Designing a minibinder against a PemK/MazF family toxin

The target is a type II toxin-antitoxin system PemK/MazF family toxin from a Gemmatimonadales bacterium.

Target sequence: MSLDRGEIYLVSPPPGKDPKRSRALVVVSRQTLCDSKADKVICAPINSEADGRSTEVAVGVEDGLKHKSVVNCDQLVLVEKSRLNNYLGSLSSKKLAVLRDALRIALDVE

Starting binder sequence: DEIDEALLKALKSSADDPLLFAMTAENLVIRRMKKNGASSADRRAVRAAFGELQDKIEEKQAAAQ

Folding the sequences together gives this model.
Amino acid sequence: MSLDRGEIYLVSPPPGKDPKRSRALVVVSRQTLCDSKADKVICAPINSEADGRSTEVAVGVEDGLKHKSVVNCDQLVLVEKSRLNNYLGSLSSKKLAVLRDALRIALDVE
Amino acid sequence: DEIDEALLKALKSSADDPLLFAMTAENLVIRRMKKNGASSADRRAVRAAFGELQDKIEEKQAAAQ
């Protein structure tokens, strides 16, 4: 099954970790990395509460989530592709543009 | 499934917000395509079409100011 930038997955913690710590994650790696044989991609977590930062992207039911949430681009994580198996939804094109800007701010790049 | 039903409900309730309507519709369509085994190329083509639609909606909203 292919993996696209902007897809949202529910990812459970590894065995032996807190089992209540499942998180919704957005794939943010470039598409060529997603399509490659690399075993990991970069994701941004989705949190239920917003801090109001420019590095947050508003998401909600329109994205396949149960309630209003934010993507937190300040807390990027490296995730094994094999753990991205519970697909929830895909960010719209407009929200992908907002994500691009949030990532530029978070990483201080143009 | 439950997410598809929630997306359809959200789509119907977004009639007064054309941009939200288009974004919700995009996710519903792409989600259905992915679950039905559509290729990455086909999903990207559909996403590009929705991107053009969303750009047009924003243009019309800006021009109505």
């Amino acid at each position: 099954m292919s993996l696209d930038r902007g897809e949202i997955y529910l990812v459970s913690p590894p065995p032996g970790k807190d089992p209540k710590r499942s998180r919704a994650l957005v794939v943010v790696s470039r598409q060529t990395l997603c399509d490659s044989k690399a075993d990991k991609v970069i994701c941004a977590p989705i949190n239920s509460e917003a801090d109001g930062r420019s590095t947050e992207v508003a998401v909600g039911v329109e994205d396949g989530l149960k309630h209003k949430s934010v993507v937190n681009c300040d807390q990027l994580v490296l995730v094994e592709k094999s753990r991205l198996n519970n697909y929830l939804g895909s960010l719209s094109s407009k929200k992908l543009a907002v994500l691009r800007d949030a990532l530029r701010i978070a990483l201080d790049v143009e | 499934d439950e997410i598809d039903e929630a997306l359809l409900k959200a789509l119907k309730s977004s009639a007064d917000d054309p941009l939200l309507f288009a974004m919700t519709a995009e996710n519903l369509v792409i989600r259905r395509m992915k679950k039905n085994g559509a290729s990455s190329a086909d999903r990207r083509a559909v996403r590009a079409a929705f991107g053009e639609l969303q750009d047009k909606i924003e243009e019309k909203q800006a021009a109505a100011q």

All structures here are computed, and every effect rests on a model's assessment of the predicted interface rather than on measurement.

What does M23E do in the binder's second helix? It is expected to reduce affinity greatly. Met23 lies against the target's Ser92, Lys94 and Lys95, whereas glutamate keeps only Ser92 and sits near the target's Glu62. Lost packing and repulsion between like charges probably both contribute. The starting design remains the parent, the best design so far on which each round builds.

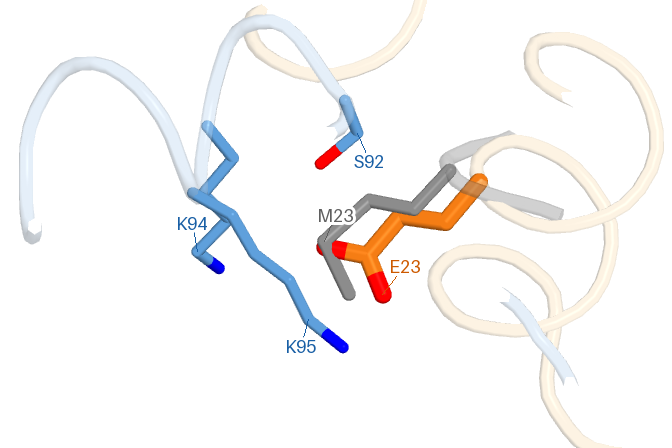
M23E near target Ser92, Lys94 and Lys95, with the old side chain gray, the new one orange and target residues blue. Throughout, dashed lines are the polar contacts of just the one model drawn; the description keeps to bonds found in a majority of the models.

How does R31I fare, further along that helix? A large reduction in affinity is expected. Arg31 rests on the target's Tyr87 and hydrogen bonds to the backbone of Tyr87 and Leu88. An isoleucine side chain cannot make such bonds, though the model places this variant too uncertainly to show its contacts.

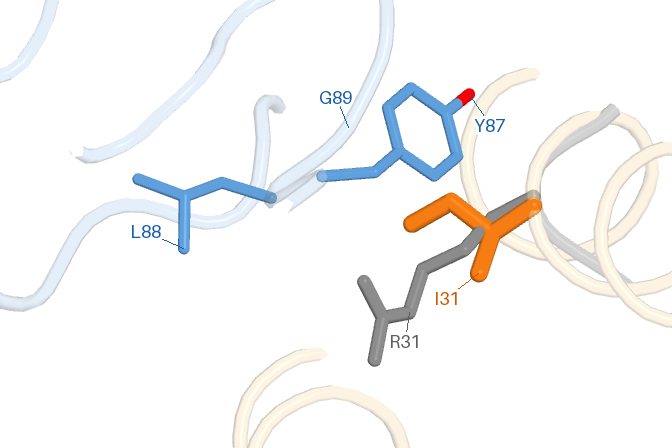
R31I beside target Tyr87, Leu88 and Gly89.

What about L7Q in the first helix? It is expected to reduce affinity. Leu7 packs against the target's Glu62, while glutamine leans on Val61 and hydrogen bonds to the backbone of both. Binder Asn27 meanwhile loses its bond to the Glu62 backbone, so the new polar contacts may come at the expense of a better arrangement.

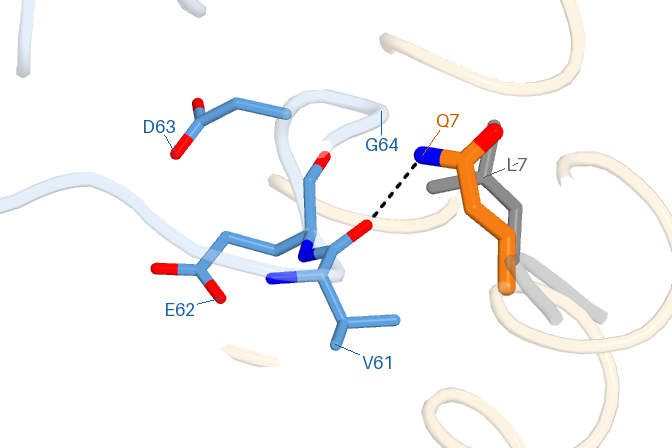
L7Q with target Val61, Glu62, Asp63 and Gly64.

What happens with R31K? Affinity is expected to fall sharply. Lysine keeps the positive charge, the contact with target Tyr87 and the bond to the Leu88 backbone, but loses the bond to the Tyr87 backbone. Charge alone is evidently not enough, and arginine's broad, flat tip may matter.

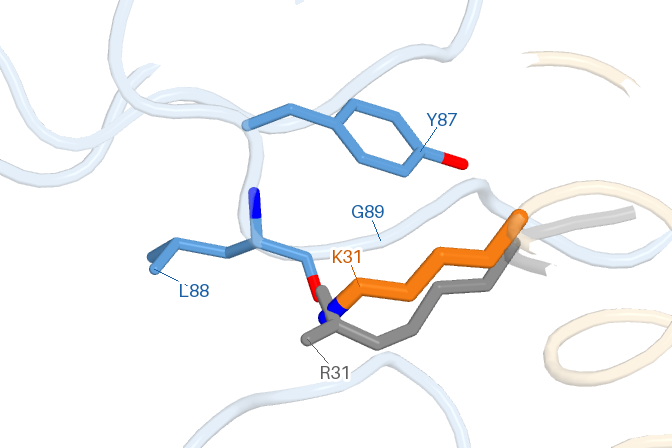
R31K next to target Tyr87, Leu88 and Gly89.

How does position 23 respond to M23V? The replacement is expected to reduce affinity greatly. Valine touches the target's Glu62 and Ser92 but loses methionine's contacts with Lys94 and Lys95. Since valine is also nonpolar, the likely shortfall is in reach and shape.

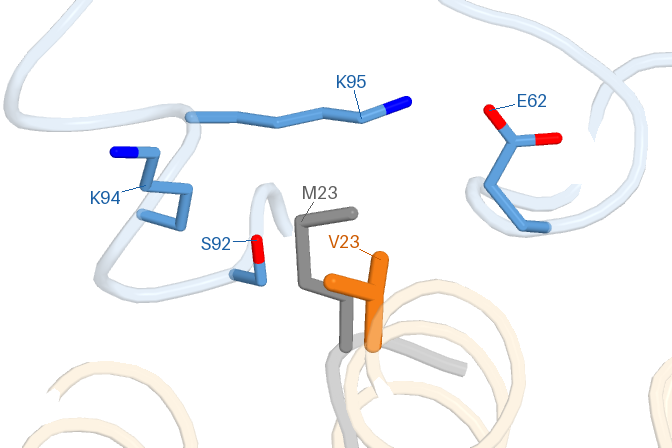
M23V among target Glu62, Ser92, Lys94 and Lys95.

What comes of Q54Y in the third helix? It is expected to enhance affinity. Gln54 hydrogen bonds to the backbone of target Lys94, while tyrosine packs against that residue. A lysine has a long hydrocarbon stem, and covering it with a nonpolar surface plausibly outweighs the lost bond. Q54Y is carried forward in the new parent.

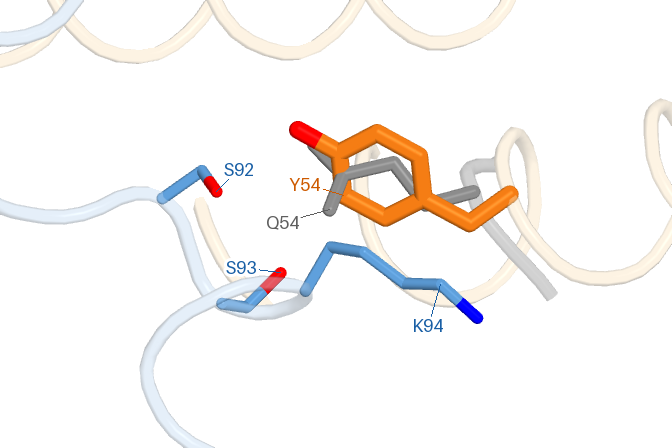
Q54Y beside target Ser92, Ser93 and Lys94.

What is the effect of R47N, in the same helix? Expected affinity stays about the same. In this parent, Arg47 hydrogen bonds to the backbone of target Leu91. Asparagine instead meets Glu62 and bonds to the Leu88 backbone, which suggests the binder is modelled in a different position. With no clear gain, Arg47 stays.

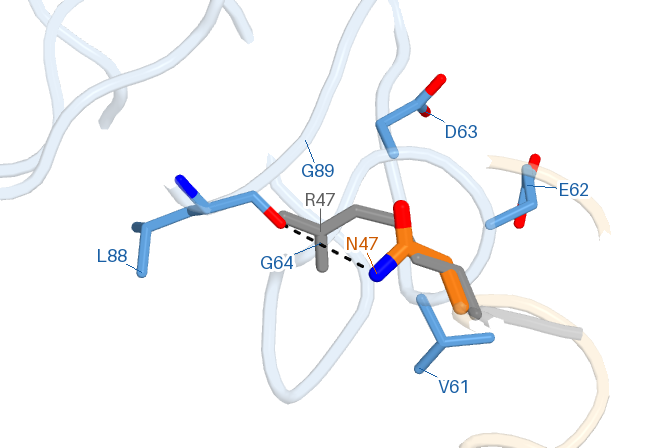
R47N with target Val61 through Gly64, Leu88 and Gly89, the old binder laid onto the new pose.

How does L7Q behave alongside Tyr54? Here it is expected to reduce affinity greatly. Glutamine again trades leucine's contact with target Glu62 for Val61, this time without backbone hydrogen bonds. Binder Asn27 again loses its bond to Glu62, hinting that Leu7 helps keep the second helix seated.

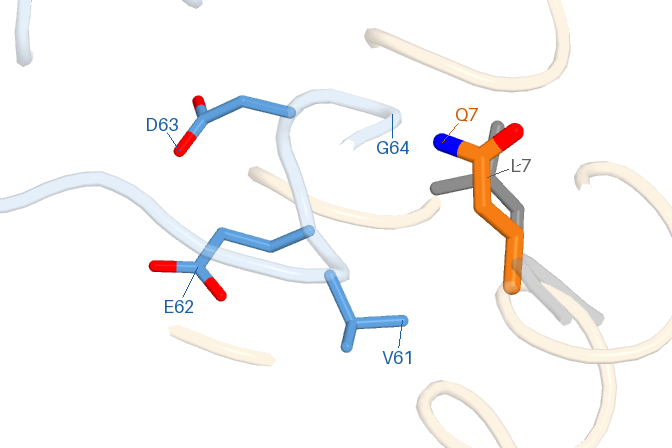
L7Q in the Tyr54 parent, near target Val61, Glu62, Asp63 and Gly64.

What does an aromatic ring do in R31Y? Affinity is expected to drop. Tyrosine keeps arginine's contact with target Tyr87 but not its bond to the Leu88 backbone, and binder Ile3 and Leu7 lose their hold on Leu88 and Glu62. The loss is smaller than with lysine or isoleucine on the earlier parent, perhaps because a ring mimics arginine's flat face.

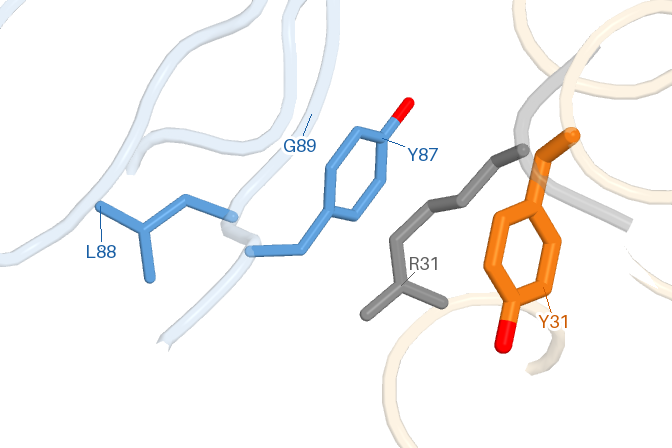
R31Y against target Tyr87, Leu88 and Gly89.

Where does M23R lead? It is expected to reduce affinity steeply. Arginine keeps target Ser92, forms a salt bridge with Asp63 and bonds to the backbone of Glu62 and Ser90, but abandons Lys94 and Lys95. The binder shifts, pulling its Leu7 and Thr24 off Glu62. Attractive new bonds apparently cannot repay the disrupted packing.

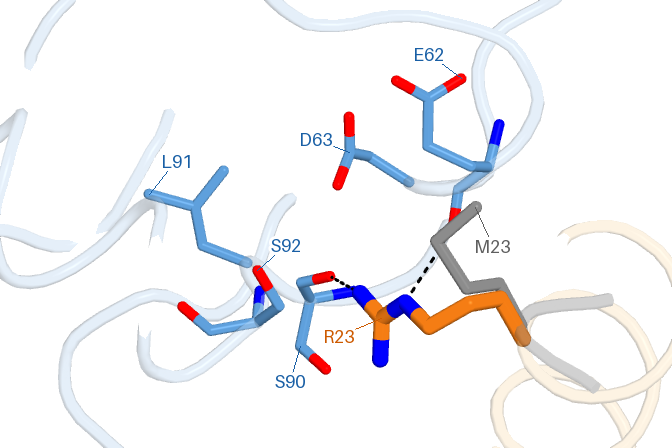
M23R with target Glu62, Asp63, Ser90, Leu91 and Ser92, the old binder laid onto the new pose.

What follows from E26S in the second helix? A large loss of affinity is expected. Glu26 packs against target Ser92 and Ser93 and hydrogen bonds to both the side chain and backbone of Ser93. A carboxylate suits this spot at the start of a target helix, where backbone NH groups are typically exposed. Serine makes no lasting contact, probably because it is too short.

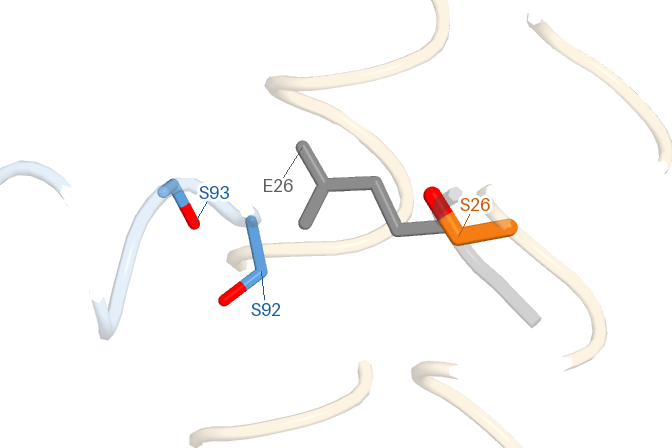
E26S facing target Ser92 and Ser93.

And K34L, near the end of that helix? It is expected to reduce affinity. Lys34 forms a salt bridge with target Glu7, hydrogen bonds to Ser2 and packs against Glu7 and Tyr87. Leucine keeps only Tyr87, suggesting that the charged tip is useful as well as the stem.

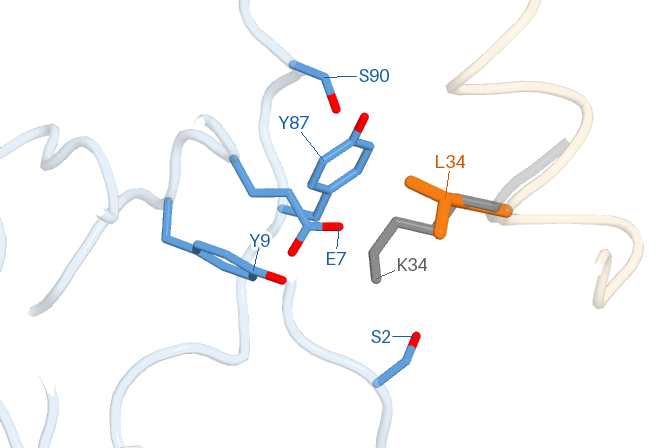
K34L among target Ser2, Glu7, Tyr9, Tyr87 and Ser90.

What does I3P do at the start of the binder? Expected affinity falls greatly. Ile3 nestles against target Gly64 and Leu88, while proline has no stable contact with the target. Its compact ring probably leaves this nonpolar patch uncovered.

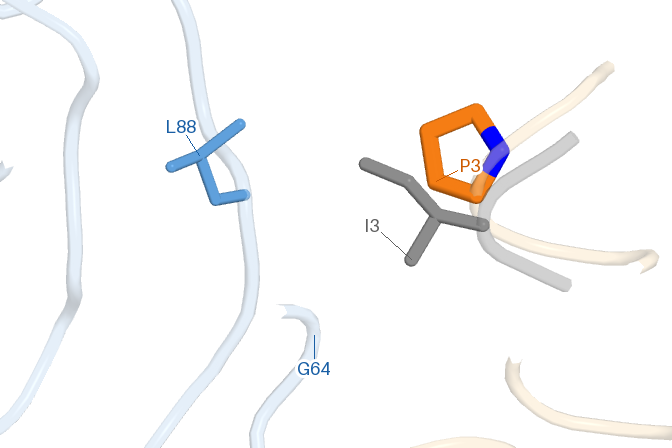
I3P near target Gly64 and Leu88.

How does the charge reversal E58K turn out? It is expected to reduce affinity greatly. Glu58, in the third helix, forms a salt bridge with target Lys94. Lysine puts a positive charge there instead, and exchanging attraction for repulsion is the likely cause.

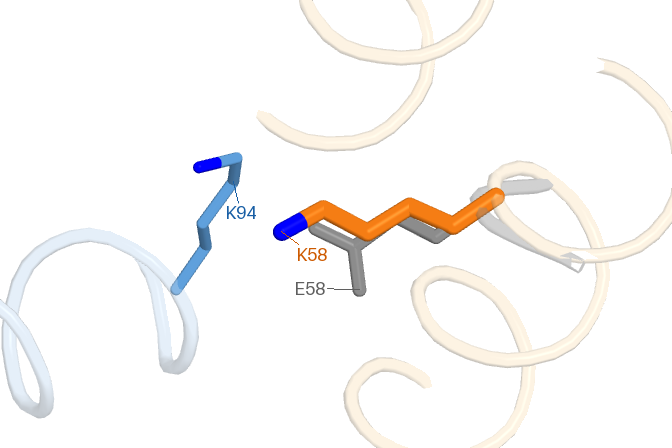
E58K beside target Lys94.

What about L7M, one nonpolar side chain for another? A steep reduction in affinity is expected. Methionine touches target Asp63 in place of Glu62. Like glutamine, it gives up leucine's packing partner, so leucine's branched shape seems to matter beyond its oily character.

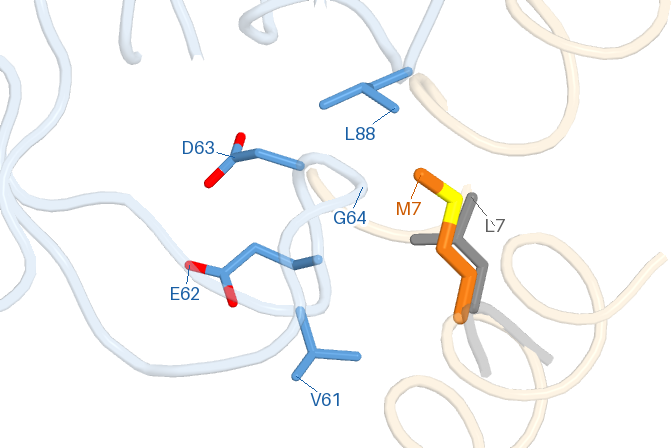
L7M with target Val61 through Gly64 and Leu88.

What does the neighbouring replacement A6F bring? It is expected to reduce affinity. Ala6 only grazes target Val61, whereas phenylalanine lies against Val61, Gly64, Leu65 and Lys66. The contacts do not explain the loss, but they show that touching more of the target need not help.

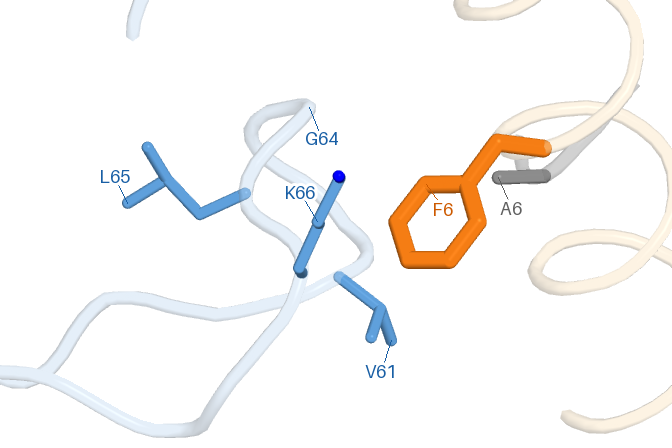
A6F beside target Val61, Gly64, Leu65 and Lys66.

How does I30F fare in the second helix? It is expected to enhance affinity. Ile30 only brushes target Tyr87 and Ser90, while phenylalanine packs against Ser90, probably filling spare room between the proteins. Nearby, binder Lys34 gains a hydrogen bond to Tyr9 and Arg43 settles against Asp4, though each gives up a bond to Ser2. I30F joins Q54Y in the parent.

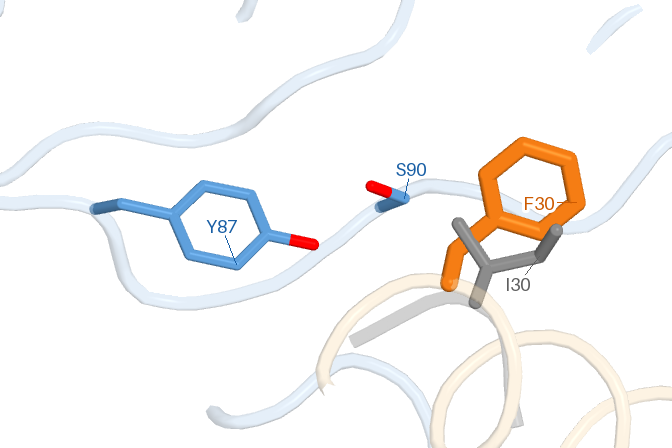
I30F next to target Tyr87 and Ser90.

What happens with Y54V? Expected affinity is essentially unchanged. Tyr54 now touches target Ser93 and Lys94. Valine keeps Lys94, and binder Arg47 and Glu58 add contacts nearby. A ring thus seems dispensable as long as Lys94 is covered. The parent keeps tyrosine.

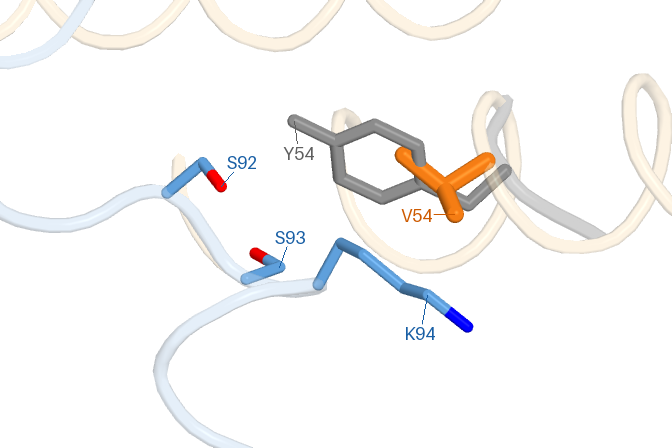
Y54V near target Ser92, Ser93 and Lys94.

And what does Y54F change? It is expected to leave affinity about where it is. Phenylalanine preserves the packing against target Ser93 and Lys94 and adds Ser92, so tyrosine's hydroxyl appears to contribute little. Tyr54 is retained.

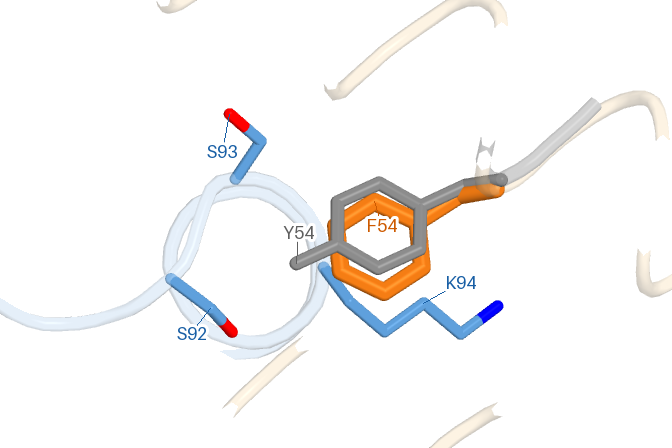
Y54F against target Ser92, Ser93 and Lys94.

The best design overall carries I30F and Q54Y. Its interface is confidently modelled, and it is expected to bind much more strongly than the starting design.

Final binder sequence: DEIDEALLKALKSSADDPLLFAMTAENLVFRRMKKNGASSADRRAVRAAFGELYDKIEEKQAAAQ

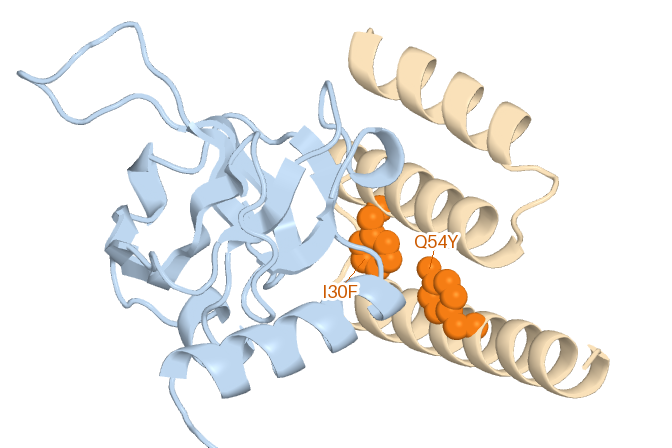
The whole final complex, with the target pale blue, the binder pale orange and the side chains that differ from the start as orange spheres.

What, then, does this target want from a binder? The predictions favor a second helix that keeps methionine at 23 to reach the target's Ser92, Lys94 and Lys95, glutamate at 26 to bond with Ser93, arginine at 31 against Tyr87 and the Leu88 backbone, and lysine at 34 opposite Glu7. Phenylalanine at 30 adds packing against Ser90. Binder Asn27 bonds to the target backbone in the midst of these, though it is never itself replaced.

On the flanking helices, the predictions favor isoleucine at 3 against target Gly64 and Leu88, and leucine at 7 against Glu62. Target Lys94 is best met by glutamate at 58 for its charge and by a packing side chain at 54, where tyrosine, phenylalanine and valine do about equally well. Position 47 tolerates asparagine as well as arginine.

The predictions disfavor like charges near target Glu62 or Lys94, shorter side chains at binder positions 3, 23 and 26, a bulky ring at 6, and new polar bonds that displace existing packing. Even the conservative-looking L7M and R31K are expected to cost much affinity, so shape appears to matter here alongside charge and polarity.